FtsE is the ATP-binding subunit of FtsEX, a complex involved in bacterial cell division. The site considered here combines nonpolar residues (V89, F91, L97, F108, A112) with polar and charged ones (E57, E77, R85, Q95, D99, R100).

Target sequence: MEDSRDTIISFRNAEIVNGENTVIYGLDMDVRKGDFVYIIGRVGSGKTSIIRTITAENPLYSGEGTVCGYDLRRIKEKEIPYLRRKMGVVFQDFQLLMDRSVEENLSFVLKATGWKSQSRIEERIREVLLAVGMSSKAHKMPHQLSGGEQQRIAIARSLLNSPEVIIADEPTGNLDPDTAEGIMQLLTGINTKRGTAIVMVTHNKAIVEKYHGRVFVCADESCKEQILSGNDTEDTPADQENESDKQTETSPENEQ

The starting design is a 63-residue minibinder with three helices: MTDEEVLEEMKKYISSYVKKGDERAVDQLFLIAMSGGMWEIVKELLKWYKEEFPDFPEPKRFA

In silico complex, binder last:
């Protein structure tokens, strides 16, 4: 009873597909309010296909899957927009319209999602810009912002309609390490202060080691939660896992 | 805005971006709409886009 109120995402024995090919078998995953969940793995391991299943871009044909209260096996096309309004999405590219200001980028989304009162729109924009540390930048054009600042605005945009979960697909992949740290601190703050669940796809093990969360590892057509054991204690060299993942990593599978 | 008004506004933006040859702005508009939860509008917009500008590149997420 209480678990169903707090559960945002639930998969049981689910097959994750890419086109007609199953890329992950037997997925068991739950994400609850307040969770910070990492999905890691090599290019082509199925990480992005999990995200596309969560957003109903890819269908769920086998097993059970529920996202934001919607049964993915039974969801109808007319219901998908309502599912998606319960989630915010942050992409690796910054995704701002370069021909208009920060506030114009944000206000378009609010108007397009049913906000009618100009004063409420302006207040909401101030609230989300404050939340991402960009209060003084509402009138700026995107070209006047650093890459990290542009990503903060994209995160602000994902917050506009108060999502139950933020789905972040390599949100630091185009950022230098110091800037990436700032973005991770922001996401962690949203997660801890607002209780917003976060599901983050990344191949960056250093970030995963520094910013604690639940970790699912996609490998060998499987994606399983990393379970603490004697091999995962402080005496176990985490560097060996990081070094194996550092070899020849290129782009995420979503670039294919 | 109503869904119809949103759709027409986005068509105007896309038409302007295509006239300028701005593939990135077209791609960004589709992704912004998805990020904001406007995916049903994205579906209709993509159908219209393919019919209206068959020689202009499809947005990356949908190609």
């Amino acid at each position: 009873m209480e678990d169903s109120r707090d559960t945002i995402i639930s998969f049981r024995n689910a097959e994750i597909v890419n086109g007609e090919n199953t890329v992950i078998y037997g997925l068991d995953m739950d994400v609850r309010k307040g969770d910070f969940v990492y999905i890691i793995g090599r290019v082509g391991s199925g990480k992005t296909s999990i995200i596309r299943t969560i957003t109903a871009e890819n269908p769920l044909y086998s097993g059970e899957g529920t996202v934001c209260g919607y049964d993915l096996r039974r969801i109808k096309e007319k219901e998908i927009p309502y599912l998606r309004r319960k989630m915010g999405v942050v992409f690796q590219d910054f995704q701002l319209l370069m021909d208009r200001s920060v506030e114009e980028n944000l206000s378009f989304v609010l108007k397009a999602t049913g906000w009618k009162s100009q004063s409420r729109i302006e207040e909401r924009i101030r609230e989300v810009l404050l939340a991402v540390g960009m209060s003084s930048k509402a009138h700026k054009m995107p070209h006047q912002l650093s890459g990290g600042e542009q990503q903060r605005i994209a995160i602000a945009r994902s917050l506009l309609n108060s999502p139950e979960v933020i789905i972040a697909d390599e949100p630091t992949g185009n950022l230098d390490p110091d800037t990436a740290e700032g973005i991770m601190q922001l996401l962690t703050g949203i997660n801890t202060k607002r209780g917003t669940a976060i599901v983050m796809v990344t191949h960056n093990k250093a970030i995963v080691e520094k910013y604690h969360g639940r970790v699912f590892v996609c490998a060998d057509e499987s994606c399983k939660e990393q379970i603490l054991s004697g091999n995962d204690t402080e005496d176990t060299p985490a560097d060996q896992e990081n070094e194996s993942d550092k070899q020849t990593e290129t782009s995420p599978e979503n670039e294919q | 805005m109503t869904d119809e008004e949103v759709l027409e506004e986005m068509k105007k933006y896309i038409s302007s971006y295509v006239k300028k040859g701005d593939e990135r702005a077209v791609d960004q508009l589709f992704l912004i709409a998805m990020s904001g939860g406007m995916w049903e509008i994205v579906k209709e917009l993509l159908k219209w886009y393919k019919e209206e500008f068959p020689d202009f590149p499809e947005p990356k997420r949908f190609a």

All structures and binding outcomes here are predicted by computer, and none comes from an experiment. Each step mutates the baseline, the best design so far, and is compared with it.

Problem 1. What follows from M34Q and G36S, both in binder helix 2?

Solution. The design is predicted to bind far better and becomes the baseline. Binder M34 lay against target F91, whereas Q34 only grazes R84. S36, like the glycine, touches the target lightly. The binder shifts, gaining hydrogen bonds from Q28 to target Q95 and from its G37 backbone to R85, while losing those to R100 and V89. The benefit may come from this repositioning.

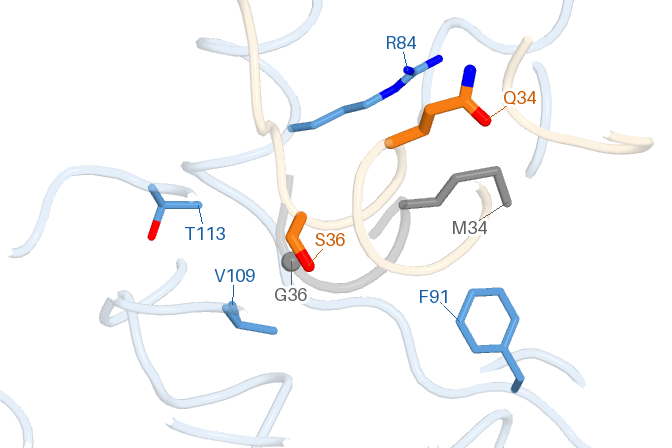
G36S and M34Q, with old side chains gray, new ones orange, and target R84, F91, V109 and T113 blue. The close-ups each come from a single predicted structure, whose polar contacts are dashed; the text goes by what most predictions agree on, which may be fewer bonds.

Problem 2. How do E9L and Y13M in helix 1 compare?

Solution. Predicted binding is better, and both carry forward. Binder E9 had no stable partner, but L9 rests on target F108, plausibly because leucine suits an aromatic surface better than a carboxylate does. M13 keeps the tyrosine's contact with target R100.

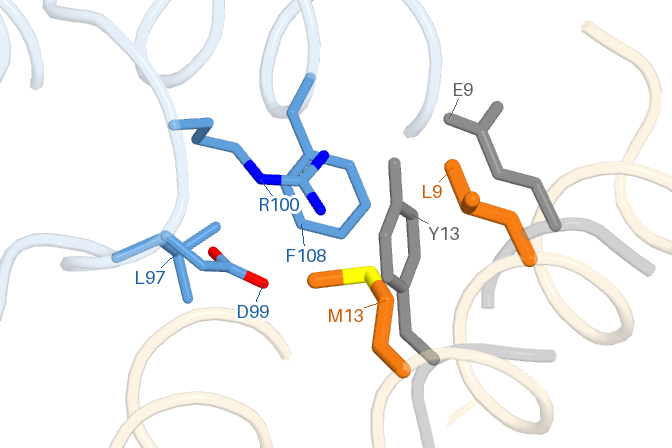
Y13M and E9L with target L97, D99, R100 and F108.

Problem 3. What happens with M1L at the N-terminus and S35N in helix 2?

Solution. This variant is predicted to bind worse, so the baseline stays. Binder position 1 still meets target K111, and position 35 still meets V89. Binder R61 stops packing against target R52, but the contacts offer no clear explanation.

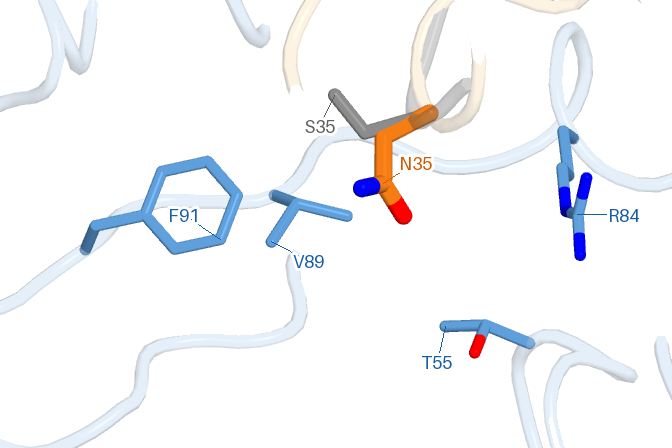
S35N with target T55, R84, V89 and F91.

Problem 4. What about S35A with R61L in the C-terminal tail?

Solution. Worse binding is predicted, and neither is kept. Binder A35 adds target F91 to its V89 contact, but L61 has no lasting partner, whereas arginine formed a salt bridge with target E57. Losing that charge pair may outweigh the added packing.

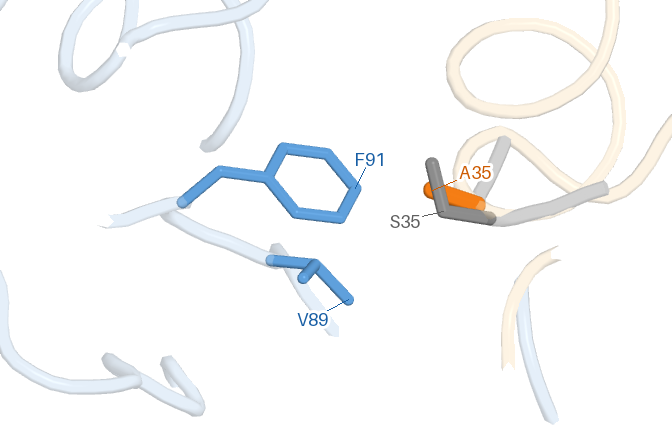
S35A with target V89 and F91.

Problem 5. How does the binder fare with Y17F in helix 1 and M38L in the loop after helix 2?

Solution. It is predicted to bind far worse, leaving the baseline in place. Binder F17 still lies against target D99 but lacks the hydroxyl that hydrogen-bonded to it, a plausible cost beside a carboxylate. L38 keeps target A112 and adds T113, though it could also share the blame.

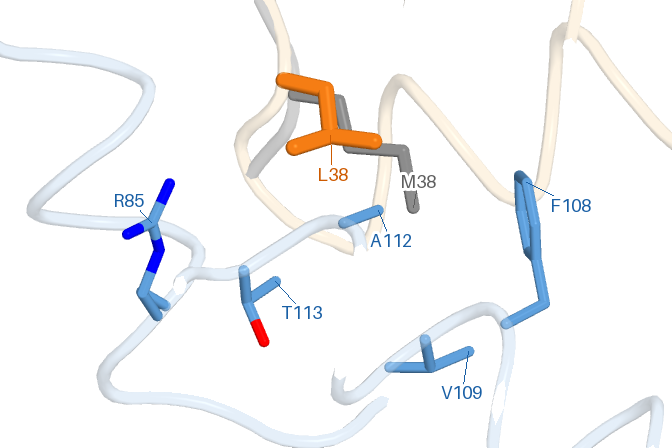
M38L with target R85, F108, A112 and T113.

Problem 6. What do V6R in helix 1 and Q34Y in helix 2 do?

Solution. The pair makes predicted binding far worse and is dropped. Binder R6 adds a hydrogen bond to the target's A112 backbone. Where Q34 only brushed target R84, Y34 hydrogen-bonds to T55 and E57 and packs against R84 and F91. However, binder Q28 and G37 lose their bonds to target Q95 and R85, suggesting that the larger side chains disturb the fit elsewhere.

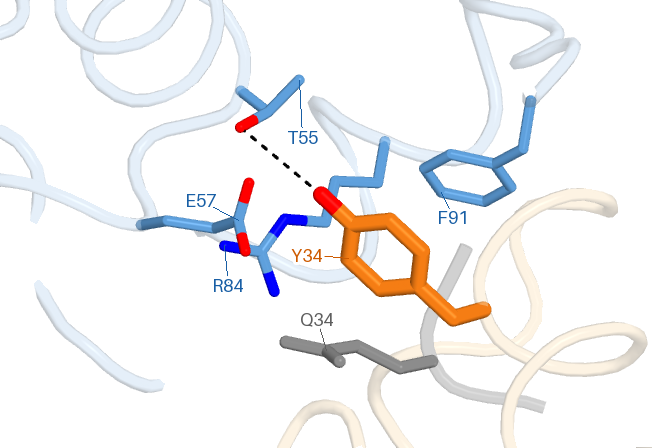
Q34Y with target T55, E57, R84 and F91.

Problem 7. What is the effect of M13L in helix 1 with R61W in the tail?

Solution. The result is predicted to bind far worse, and the baseline stands. Binder L13 meets target R100 as methionine did. W61 only skims target R52 and E57 and has no charge to pair with the latter, making the lost salt bridge the likelier cause.

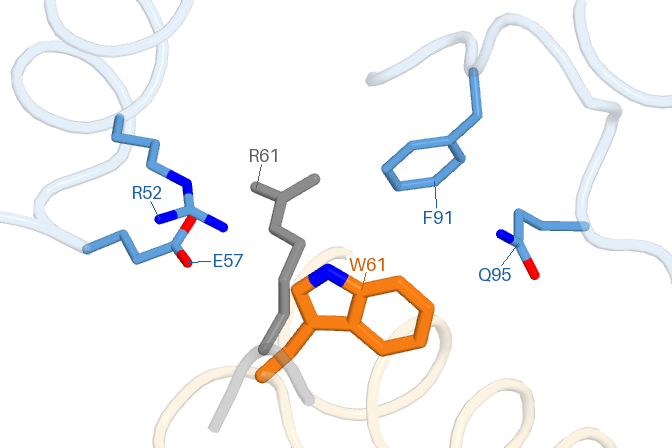
R61W with target R52, E57, F91 and Q95.

Problem 8. What if helix 2 takes Q28M, I32G and Q34R?

Solution. Far worse binding is predicted, and all three are discarded. The binder cannot be placed reliably, so its new contacts are unknown. In the baseline, Q28 hydrogen-bonds to target Q95, I32 covers L97, and Q34 sits near R84. Losing that bond, putting flexible glycine in a helix and bringing like charges together could each contribute.

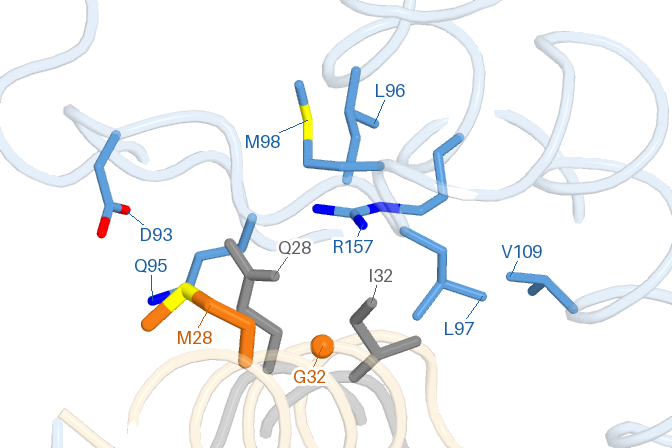
I32G and Q28M with target Q95, L96, L97 and R157.

Problem 9. How do S36G in helix 2, W39V in the following loop and R61Y in the tail perform?

Solution. This design is predicted to bind far worse and is set aside. Binder position 36 remains in light contact. V39 keeps target P81 but loses the tryptophan's contact with E77, and Y61 gives up the salt bridge to E57. That last loss fits the earlier results at binder position 61, though it is not isolated.

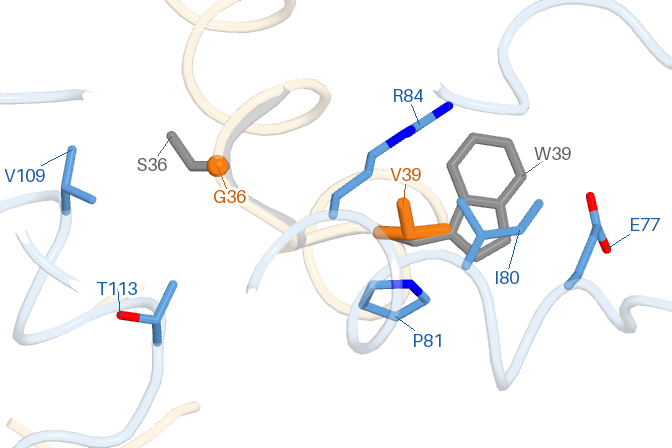
W39V and S36G with target E77, P81, V109 and T113.

Problem 10. What comes of M1R at the N-terminus with M38V and W39S in the loop?

Solution. The binder is predicted to bind better, making this the new baseline. Its R1 loses the methionine's contact with target K111, and V38 retains A112. S39 only brushes target P81, Y82 and R85, where tryptophan lay against E77 and P81. Binder I32 regains packing on target R157, but the contacts do not readily explain the gain.

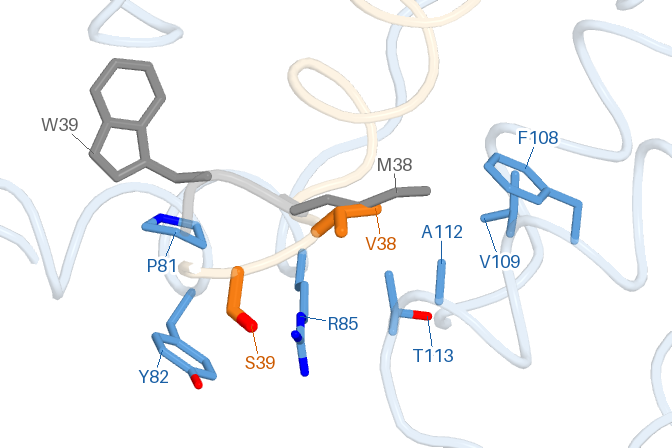
M38V and W39S with target P81, Y82, R85 and A112.

Problem 11. How does V6R in helix 1 combine with Q28L and I32Y in helix 2?

Solution. Predicted binding is far worse, so none is retained. Binder R6 reaches target G114 as well as A112, and L28 trades the Q95 hydrogen bond for packing on Q95 and L97. Y32 leaves target L97 for F108 and V109 and hydrogen-bonds to R157. The binder moves, losing its G37 bond to target R85 and its S35 contact with V89, perhaps to accommodate the added bulk.

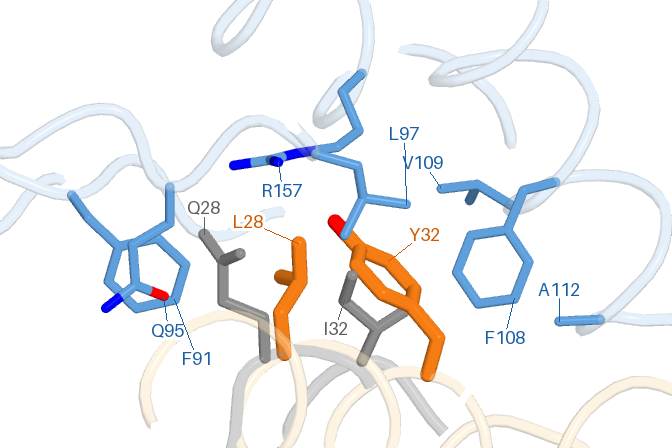
I32Y and Q28L with target Q95, L97, F108 and R157, the old binder laid onto the new pose.

Problem 12. What results from Y17N in helix 1 and S39H in the loop?

Solution. The variant is predicted to bind far worse and is not kept. No dependable bound structure emerges. Asparagine may be too short to replace binder Y17 at target D99, while the effect of histidine near target P81 cannot be separated.

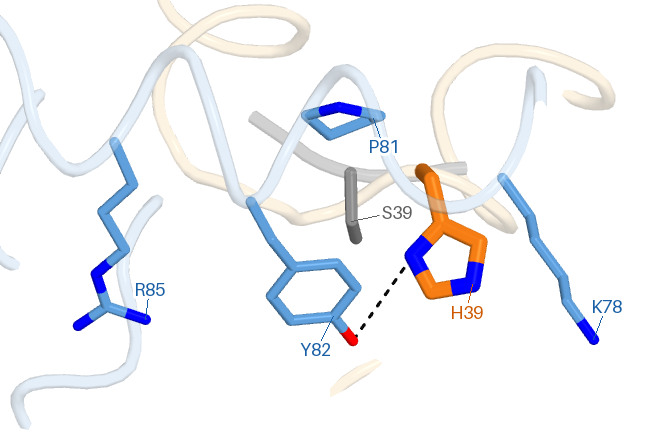
S39H with target K78, P81, Y82 and R85.

Problem 13. What about Y17L, I32Y and S39V, spanning both front helices and the loop?

Solution. Far worse binding is expected, and the baseline holds. The binder's placement is too uncertain to read contacts. Leucine cannot supply the hydrogen bond to target D99, and tyrosine may fit poorly where binder I32 meets target L97 and R157. The part played by S39V is unclear.

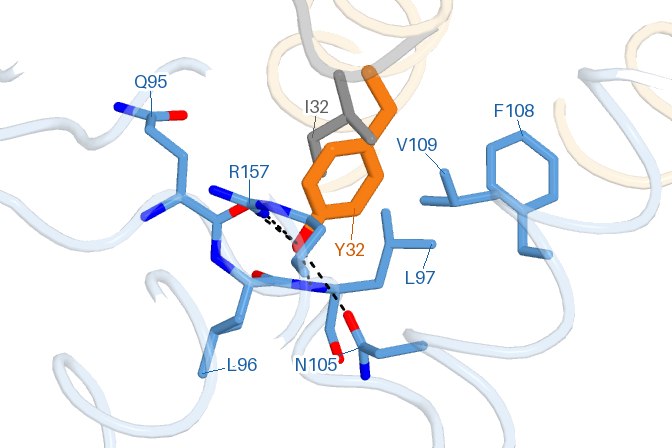
I32Y with target Q95, L97, F108 and R157.

Problem 14. How do M13I in helix 1 and R61S in the tail fare?

Solution. The design is predicted to bind worse, so both are dropped. Binder I13 adds target F108 to its R100 contact, but S61 loses the E57 salt bridge. Neighbouring binder F62 also lets go of target E57 and R84, suggesting that arginine helps hold the tail in place.

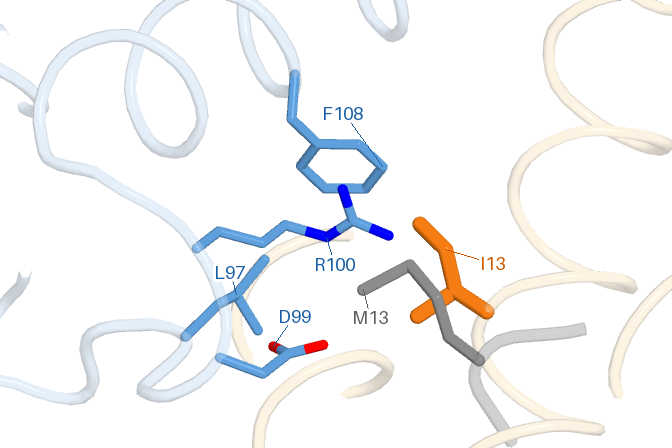
M13I with target L97, D99, R100 and F108.

Problem 15. What follows from S35E in helix 2 and S39V in the loop?

Solution. Binding is predicted to be far worse, and the baseline is unchanged. Binder V39 packs against target I80 and P81, where serine made only light contact. E35 keeps target F91 but loses V89, and a long, charged side chain probably suits this nonpolar patch poorly.

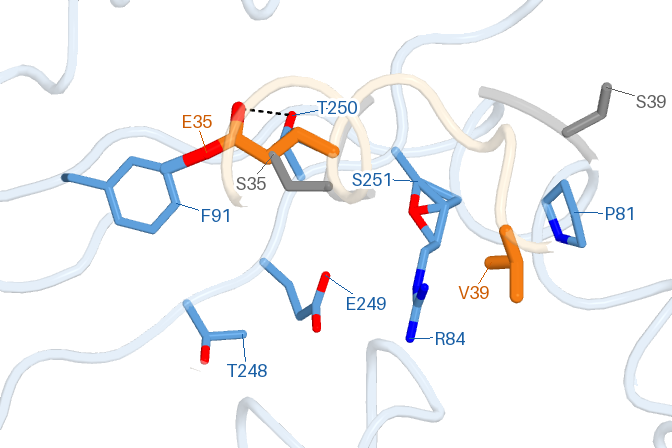
S35E and S39V with target P81, R84 and F91.

Problem 16. What do I32L and S35V in helix 2 do alongside V38W in the loop?

Solution. This variant is predicted to bind far worse and is not carried forward. Binder L32 keeps target L97 but loses R157, and V35 keeps F91 but loses V89. W38 extends beyond target A112 to R85, T113 and G114, while the binder's tail loses contacts. The altered shapes may keep helix 2 from settling closely.

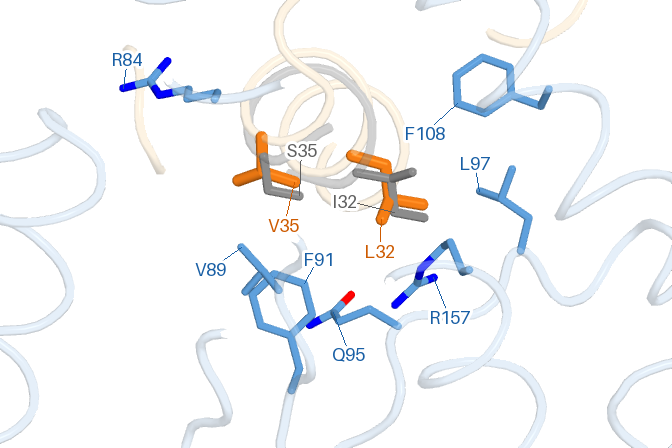
I32L and S35V with target V89, F91, L97 and R157.

The best design overall comes from step 10 and is predicted to bind far better than the start. It carries M1R, E9L, Y13M, M34Q, G36S, M38V and W39S.

Its sequence: RTDEEVLELMKKMISSYVKKGDERAVDQLFLIAQSSGVSEIVKELLKWYKEEFPDFPEPKRFA

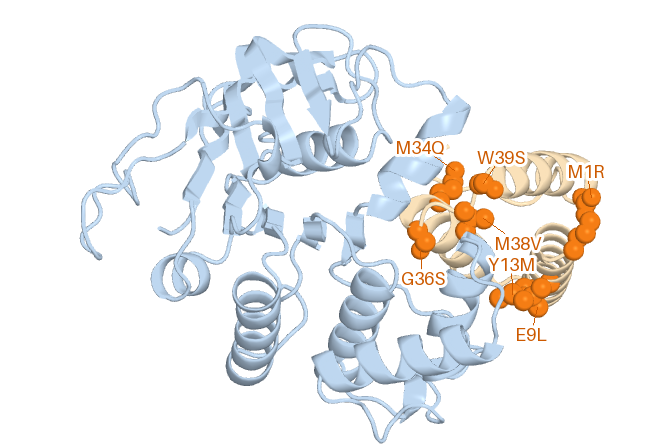
The whole final complex, with the target pale blue, the binder pale orange and side chains that differ from the start as orange spheres.

Because every step combines mutations, preferences at single positions are inferences. In binder helix 1, the predictions favor nonpolar side chains: V6 on target A112, L9 and M10 on F108, and M13 along R100. They also favor a tyrosine at binder position 17 to hydrogen-bond with target D99.

In helix 2, they favor polar Q28 for target Q95, aliphatic L29, L31 and I32 across the F91 and L97 surface, and a small serine at 35 against V89 and F91. Binder Q34 and S36 are favored together, in a pose where the G37 backbone bonds to target R85. Compact V38 and S39 suffice in the binder's loop, while positively charged K43 and R61 pair with target E77 and E57.

The predictions argue against replacing binder Y17, I32 or S35, removing the charge at 61, or putting arginine at 6. Larger side chains that add local contacts are not favored when they cost interactions elsewhere.